# Nanobody substitutions against a DUF192 domain-containing protein

The target is a DUF192 domain-containing protein from Coriobacteriaceae.

Target sequence: MSFKYDIPCVATTRSGAEVPLSLRAAKTFRDKAIGYMGARSIAKFCGTVYSRGRSFHTLFMRIPVDVCWIGRFDPSNQSWPVVSLDASVAPWRILFAPRGAVGGIEVAPGTFTESDRPLLIRRLD

Starting nanobody, numbered sequentially along the chain: QVQLQESGGGLVQPGGSLRLSCAASGRTDNAVFMSWFRQAPGKEREFVAVAVWGVPLTFYADSVQGRFTVSRDDAKNTVYLQMNSLKPEDTAVYYCAITTLDDDDKFKMYWGQGTQVTVSA

This is the structural model for those sequences.
């Protein structure tokens, strides 16, 4: 399965490292439900942004995924604040948004570490 | 909110076939997946097959790929599992499950009671 990752972003981590990302937006009920089900990999530095969502699942996935929980998009600086990271979430899990999160970003596993988690993800377009 | 009723289990010889059914009742308009799991004695419950609601998309565990087929009858809110070329290793209680996405954007999973499949000479 091939996705179009047309939203260039950069994540800034706790240490100040900048990690380039290419995201796609999940826009429909179907996008939210399917996610990366059945995928054997996610392209490096690629992922999906769900700007609204109180839960995610990894049901029926073949691979783990990094989940960045995000707050509301801030148009003044074109960014999402990152509330927390669930790194390398195993398949067969249902996750609920922590306090302060209104959505999330799923990225390839191993994109981030919990010790140097992302704090902010900025759109470059 | 959703009730699931499995049927079609039984005793079959190796190499035989069975067709399981799972009828969903109650609220199903927020259903996103219908799936089959199984649990053999002394083992953890494992995934078998899933059908995505509303589209012709299915996924299978590697151990059953090519032998089992999941399908839906949307008019009856029923999912089926056609099991061919059955092996003794397929002996288990088979569970139907439905996954919903509620109005609060929360995924929930509901389980049936299970139906026994025994593959024995």
């Amino acid at each position: 399965m091939s996705f179009k990752y047309d939203i260039p972003c950069v994540a800034t981590t706790r240490s100040g490292a900048e990690v380039p990302l290419s995201l796609r937006a999940a826009k429909t009920f179907r996008d939210k439900a399917i996610g990366y089900m059945g995928a054997r990999s996610i392209a490096k530095f690629c992922g999906t942004v769900y700007s609204r969502g109180r839960s995610f699942h990894t049901l029926f996935m073949r691979i783990p995924v990094d989940v960045c929980w995000i707050g509301r998009f801030d148009p003044s600086n074109q960014s999402w604040p990152v509330v927390s990271l669930d790194a390398s979430v195993a398949p067969w899990r249902i996750l609920f948004a922590p306090r302060g999160a209104v959505g999330g970003i799923e990225v390839a596993p191993g994109t981030f570490t919990e010790s140097d988690r992302p704090l902010l993800i900025r759109r470059l377009d | 909110q959703v009730q699931l009723q499995e049927s079609g289990g039984g005793l079959v010889q190796p190499g035989g076939s069975l067709r399981l059914s799972c009828a969903a009742s109650g609220r199903t308009d927020n259903a996103v997946f219908m799936s089959w799991f199984r649990q053999a004695p002394g083992k953890e419950r494992e995934f078998v097959a899933v059908a995505v609601w509303g589209v012709p998309l299915t996924f299978y565990a590697d151990s059953v790929q090519g032998r089992f087929t999941v399908s839906r009858d949307d008019a009856k809110n029923t999912v089926y599992l056609q099991m061919n070329s059955l092996k003794p290793e397929d002996t288990a209680v088979y569970y139907c499950a439905i996954t919903t996405l509620d109005d609060d954007d929360k995924f929930k999973m509901y389980w049936g009671q299970g139906t026994q499949v025994t593959v024995s000479a």

Every structure and binding outcome described here comes from computation, not from experiment.

## S35V + L57I + F107I

In the starting nanobody, the first working design, Ser35 lies against target Phe60 and Leu57 grazes target Ile34. Phe107, in CDR3, contacts target Ala33, Ser55, Phe56 and His57, and hydrogen-bonds through its backbone to Ser55.

Predicted binding is reduced, and the mutant cannot be placed reliably on the target. Isoleucine may cover the site less well than a flat ring, though the other substitutions could also be responsible.

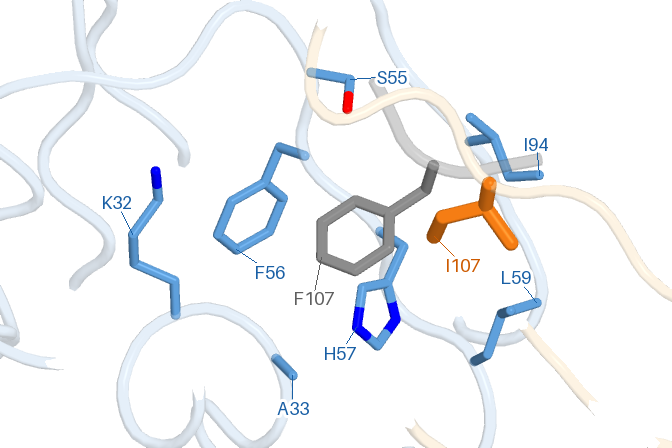
F107I near target Ala33, Ser55, Phe56 and His57, with the old side chain gray, the new one orange and target residues blue. Only one of the repeated predictions is pictured each time, with dashes for its possible hydrogen bonds; the text follows the consensus of the predictions, so the two can differ.

## V32L + V50Y + F107Y

Val32 in CDR1 touches target Phe29 and Ala33, while Val50 in CDR2 meets target Phe60. Both are enlarged, and the ring at 107 gains a hydroxyl.

This mutant ranks far lower, with no dependable model of the complex. Crowding around target Phe60 is one possible cause.

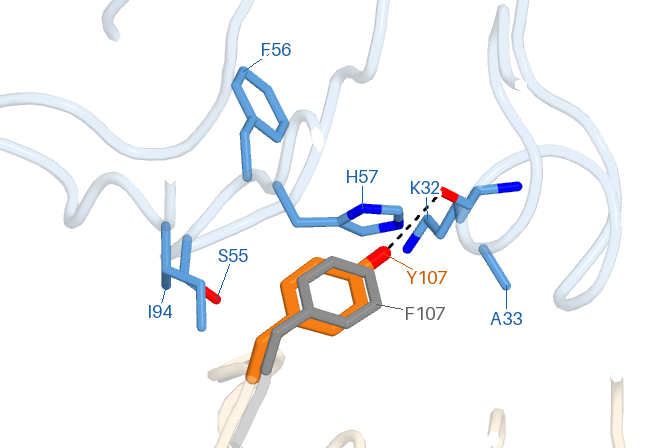
F107Y with target Ala33, Ser55, Phe56 and His57.

## V52L + W53R + K106L

In CDR2, Val52 rests on target Ile34 and Trp53 has no lasting contact. Lys106 in CDR3 lies on target Phe96.

Predicted binding is essentially unchanged, so the working design stays. Leu52 keeps Ile34, Arg53 remains unengaged, and Leu106 reaches target Arg54 as well as Phe96. Binder Asp105 also packs against target Lys32, but the added contacts bring no evident benefit.

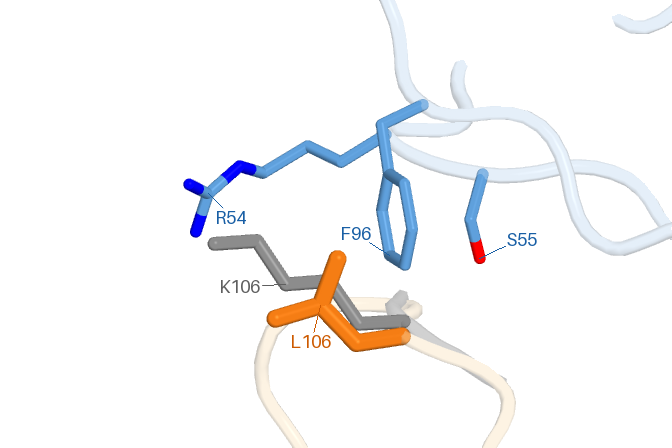
K106L beside target Arg54 and Phe96.

## V50E + V55E + L101F

Binder residues Val50, Val55 and Leu101 contact target Phe60, Arg30 and Phe29, respectively.

The combination is predicted to be severely damaging and yields no trustworthy pose. Glutamate might suit Arg30, but a charge against Phe60 would probably shed water without finding a compensating partner.

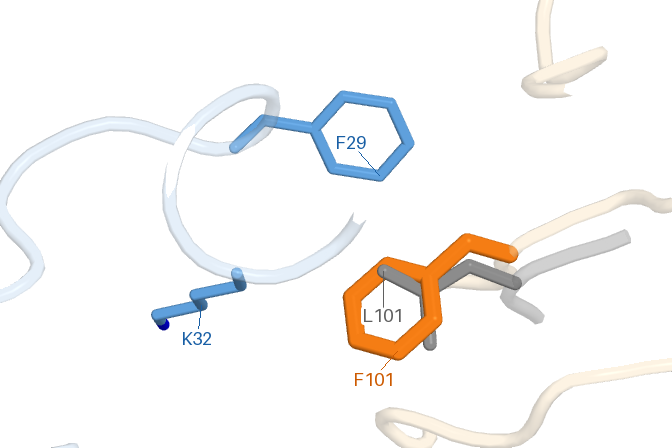
L101F near target Phe29 and Lys32.

## F33W + V50Y + F107Y

Phe33 in CDR1 spans target Ala33, Met37, His57 and Phe60. Its enlargement accompanies tyrosines in place of Val50, on target Phe60, and Phe107, on the strand around target Phe56.

By the model, this mutant is less likely to bind, and its placement is uncertain. Both mutants with this tyrosine pair rank lower, which casts suspicion on the pair without singling out either member.

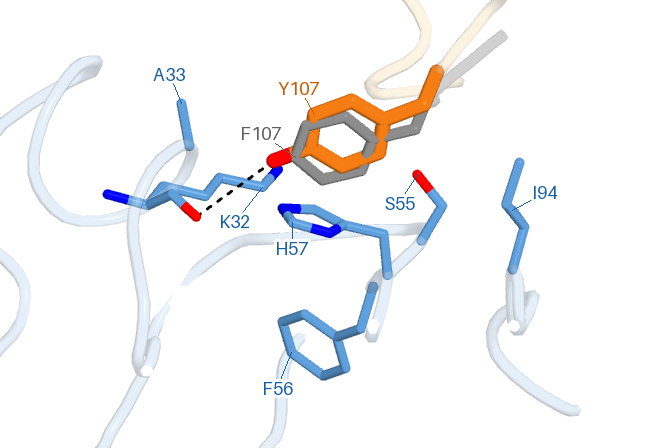
F107Y alongside target Ser55, Phe56, His57 and Ile94.

## A31G + S35L + D104S

The binder's Ala31 has no persistent contact, Ser35 adjoins target Phe60, and Asp104 only brushes target Arg54.

Predicted binding is sharply reduced. No reliable complex emerges to show why, but leucine may be too large for the space serine occupies.

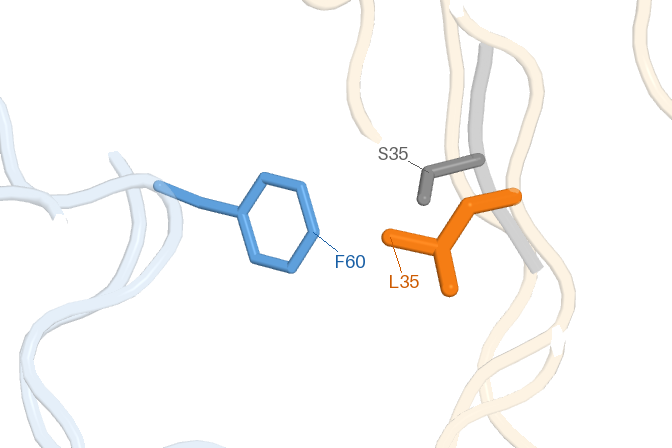
S35L next to target Phe60.

## F33Y + V52P + D105E

Binder Phe33 covers the patch around target Met37 and Phe60, and Val52 touches target Ile34. Asp105 forms a salt bridge with target Lys32, contacts target Gly53 and Arg54, and hydrogen-bonds through its backbone to target Ser55.

The substitutions are predicted to impair binding and leave the pose unresolved. A buried hydroxyl at 33 or a proline-distorted CDR2 could contribute. The starting sequence remains the working design.

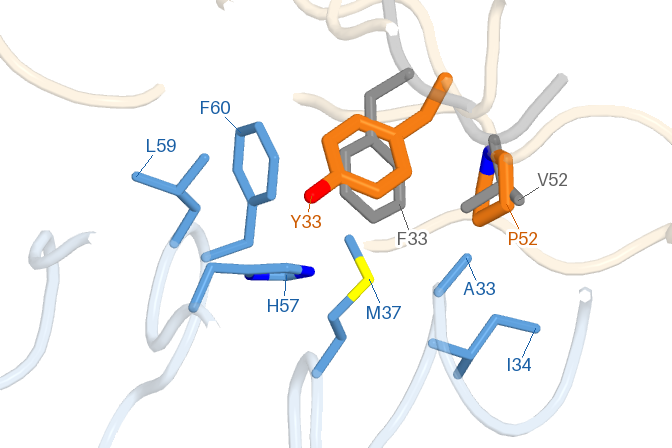
F33Y and V52P among target Ala33, Ile34, Met37, His57 and Phe60.

## V55T + D105G + F107W

Binder Val55 leans on target Arg30. Asp105 pairs with target Lys32, and both it and Phe107 hold the target strand at Ser55.

Predicted binding is improved, and this mutant becomes the working design. Trp107 retains the old ring's packing, extends to target Ile94 and donates a hydrogen bond to the Ser55 backbone. Thr55 stays on Arg30, Gly105 gives up the salt bridge and only skims Ser55, and binder Val32 loses target Ala33.

The indole, a broad ring with its own hydrogen-bond donor, plausibly outweighs these losses, although its contribution is not isolated.

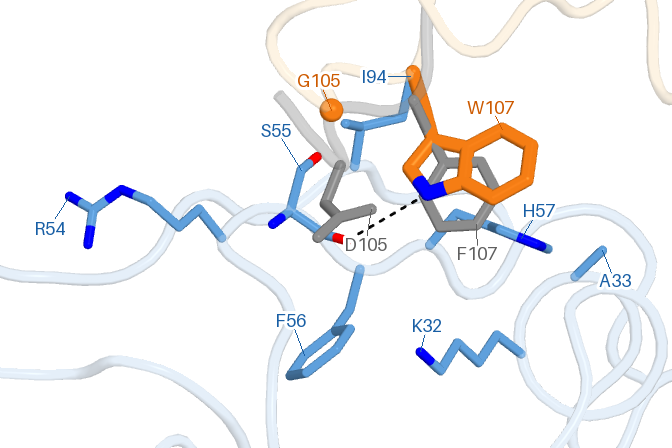
F107W and D105G with target Lys32, Ser55, Phe56, His57 and Ile94.

## W53R + D104E + K106I

Neither Trp53 nor Asp104 has a stable contact in the working design, while Lys106 lies on target Phe96.

The mutant ranks higher, and all three substitutions are carried forward. Glu104 forms a salt bridge and a backbone hydrogen bond with target Arg54, Ile106 packs against Arg54 and Phe96, and binder Thr99 picks up target Leu59. Arg53 stays unengaged.

Arg53 and similar packing at 106 appeared earlier in a neutral mutant. That points tentatively to glutamate, whose extra methylene may bring its charge within reach of Arg54.

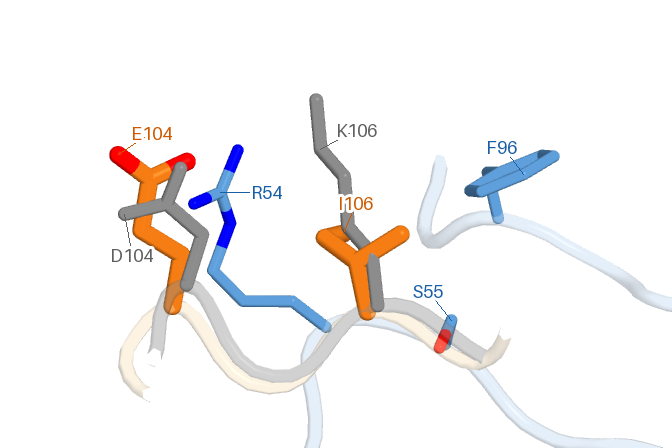
K106I and D104E beside target Arg54 and Phe96.

## V32I + V50I + I106V

Binder Val32 sits on target Phe29, Val50 on target Phe60, and Ile106 on target Arg54 and Phe96. Each substitution adds or removes a single carbon.

The mutant is much less likely to bind, by the model, and has no credible pose. Such sensitivity suggests a close fit at one or more of these sites.

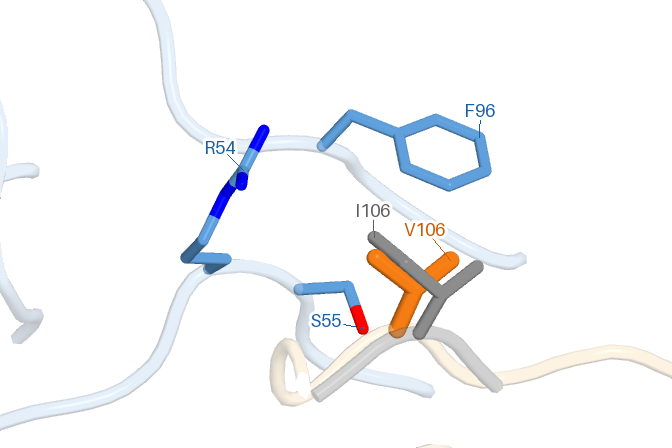
I106V near target Arg54 and Phe96.

## V50I + F59Q + K108R

In CDR2, Val50 contacts target Phe60, and Phe59 covers target Met37 and Gly38. Lys108 in CDR3 grazes target Ile94.

Predicted binding is greatly reduced. Ile50 and Arg108 preserve their predecessors' contacts, but Gln59 only brushes Met37, Gly38 and Phe60. Backbone hydrogen bonds from binder Tyr60 to target Arg62 and from Glu104 to target Arg54 disappear. A flexible amide is probably a poor replacement for a ring lying on methionine and glycine.

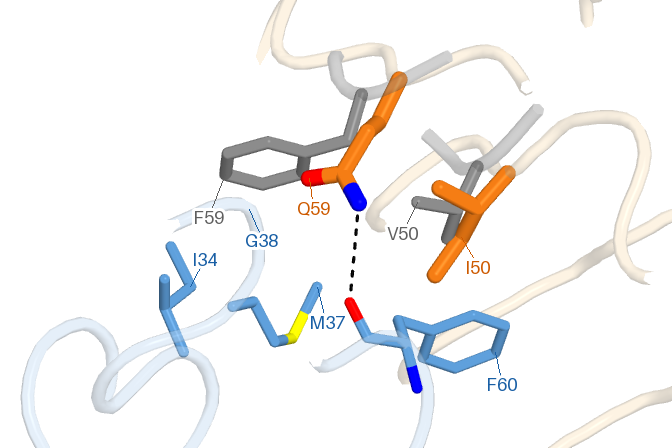
F59Q and V50I with target Met37, Gly38 and Phe60.

## S35V + E104Q + K108R

Binder Ser35 borders target Phe60, Glu104 pairs with target Arg54, and Lys108 lightly touches target Ile94.

This mutant ranks far below the working design. Gln104 hydrogen-bonds to Arg54 but cannot form a salt bridge, and Arg108 has no consistent contact. Val35 meets Phe60, while the binder's framework Phe37 loses it. Both the missing charge and disturbed packing around Phe60 may matter.

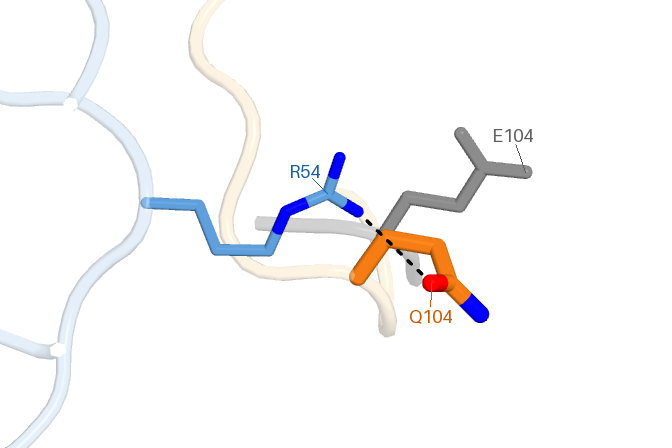
E104Q beside target Arg54.

## E104N + W107Y

Binder Glu104 holds target Arg54, while Trp107 stretches across target Ala33, Ser55, Phe56, His57 and Ile94.

The pair is predicted to impair binding severely. Asn104, shorter and neutral, hardly reaches Arg54. Tyr107 keeps most of the packing and its own backbone hydrogen bond, but loses Ala33 and the side-chain bond to the Ser55 backbone. Binder Thr99 also leaves target Leu59. An aromatic ring alone seems not to reproduce what the indole offers, though the lost salt bridge could account for much of the decline.

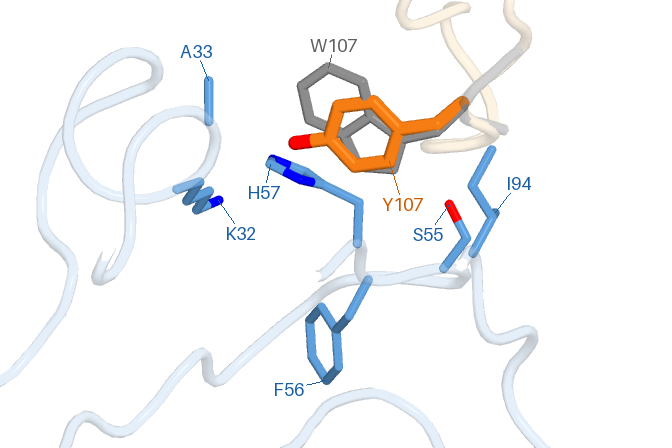
W107Y among target Ala33, Ser55, Phe56, His57 and Ile94.

## L57D + T99V

Leu57 in CDR2 rests on target Ile34, and Thr99 in CDR3 on target Leu59.

These substitutions are predicted to be advantageous, and both enter the working design. Asp57 keeps Ile34 and adds a salt bridge to target Arg30. Val99, with a methyl replacing the hydroxyl, contacts target Phe60 as well as Leu59. Binder Phe59 gains Ile34, while Leu101 loses target Phe29.

Either substitution could explain the gain, since one places an acid beside an arginine and the other puts a nonpolar group on a hydrophobic surface.

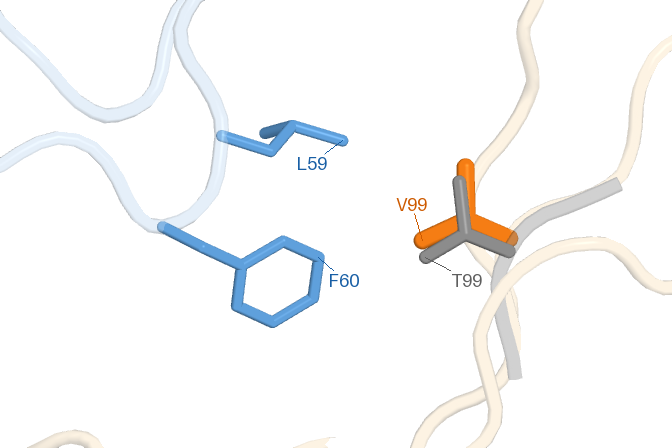
T99V against target Leu59 and Phe60.

## E104Y + W107N

Binder Glu104 supplies the salt bridge to target Arg54, and Trp107 both covers and hydrogen-bonds to the adjoining strand.

Predicted binding is strongly reduced, and the working design is kept. Tyr104 makes only glancing contact with Arg54. Asn107 hydrogen-bonds to target Ser55 and touches Ile94, but no longer covers Ala33, Phe56 or His57. Binder Met109 loses target Leu59. The remaining hydrogen bond apparently cannot compensate for losing both the ring and the charge.

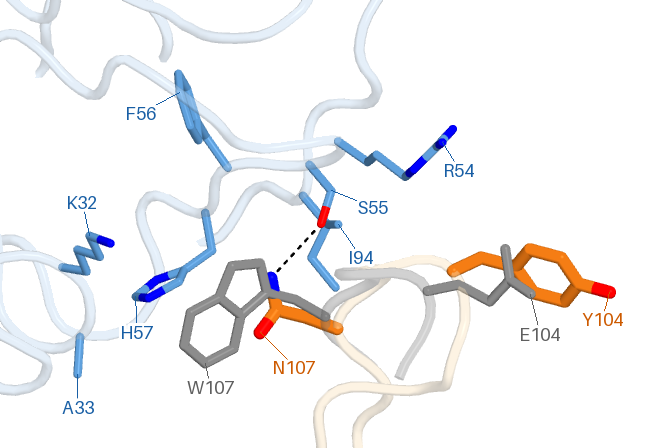
W107N and E104Y with target Arg54, Ser55, Phe56, His57 and Ile94.

## The resulting design and the target's preferences

The best design carries W53R + V55T + L57D + T99V + D104E + D105G + K106I + W107F's reverse, F107W. It ranks far higher than the start, and its interface is predicted with confidence.

Final nanobody: QVQLQESGGGLVQPGGSLRLSCAASGRTDNAVFMSWFRQAPGKEREFVAVAVRGTPDTFYADSVQGRFTVSRDDAKNTVYLQMNSLKPEDTAVYYCAIVTLDDEGIWKMYWGQGTQVTVSA

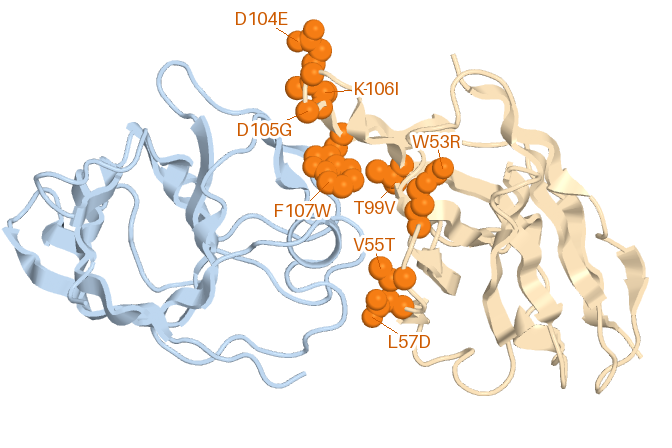
The final complex, with the target pale blue, the binder pale orange and side chains that differ from the start as orange spheres.

The predictions favor close, largely nonpolar packing around target Phe60, supplied by binder Phe33, Ser35, Val50 and Val99, with framework Phe37 and Phe47 also meeting target Trp92. They favor an aromatic residue at binder position 59 over target Met37 and Gly38. In CDR3, the preferred arrangement has Trp107 covering the target strand from Ser55 to His57, Gly105 bonding to Ser55 through its backbone, and Ile106 on target Arg54 and Phe96.

Acidic side chains suit the target's arginines: binder Glu104 pairs with Arg54, Asp57 with Arg30, and Asp62 with Arg40 and Arg62. The starting salt bridge to target Lys32 appears dispensable.

The predictions argue against enlarging binder positions 35 or 50, putting a polar amide at 59, neutralizing Glu104 or shrinking the ring at 107. Because substitutions were always tested together, each of these preferences remains an inference.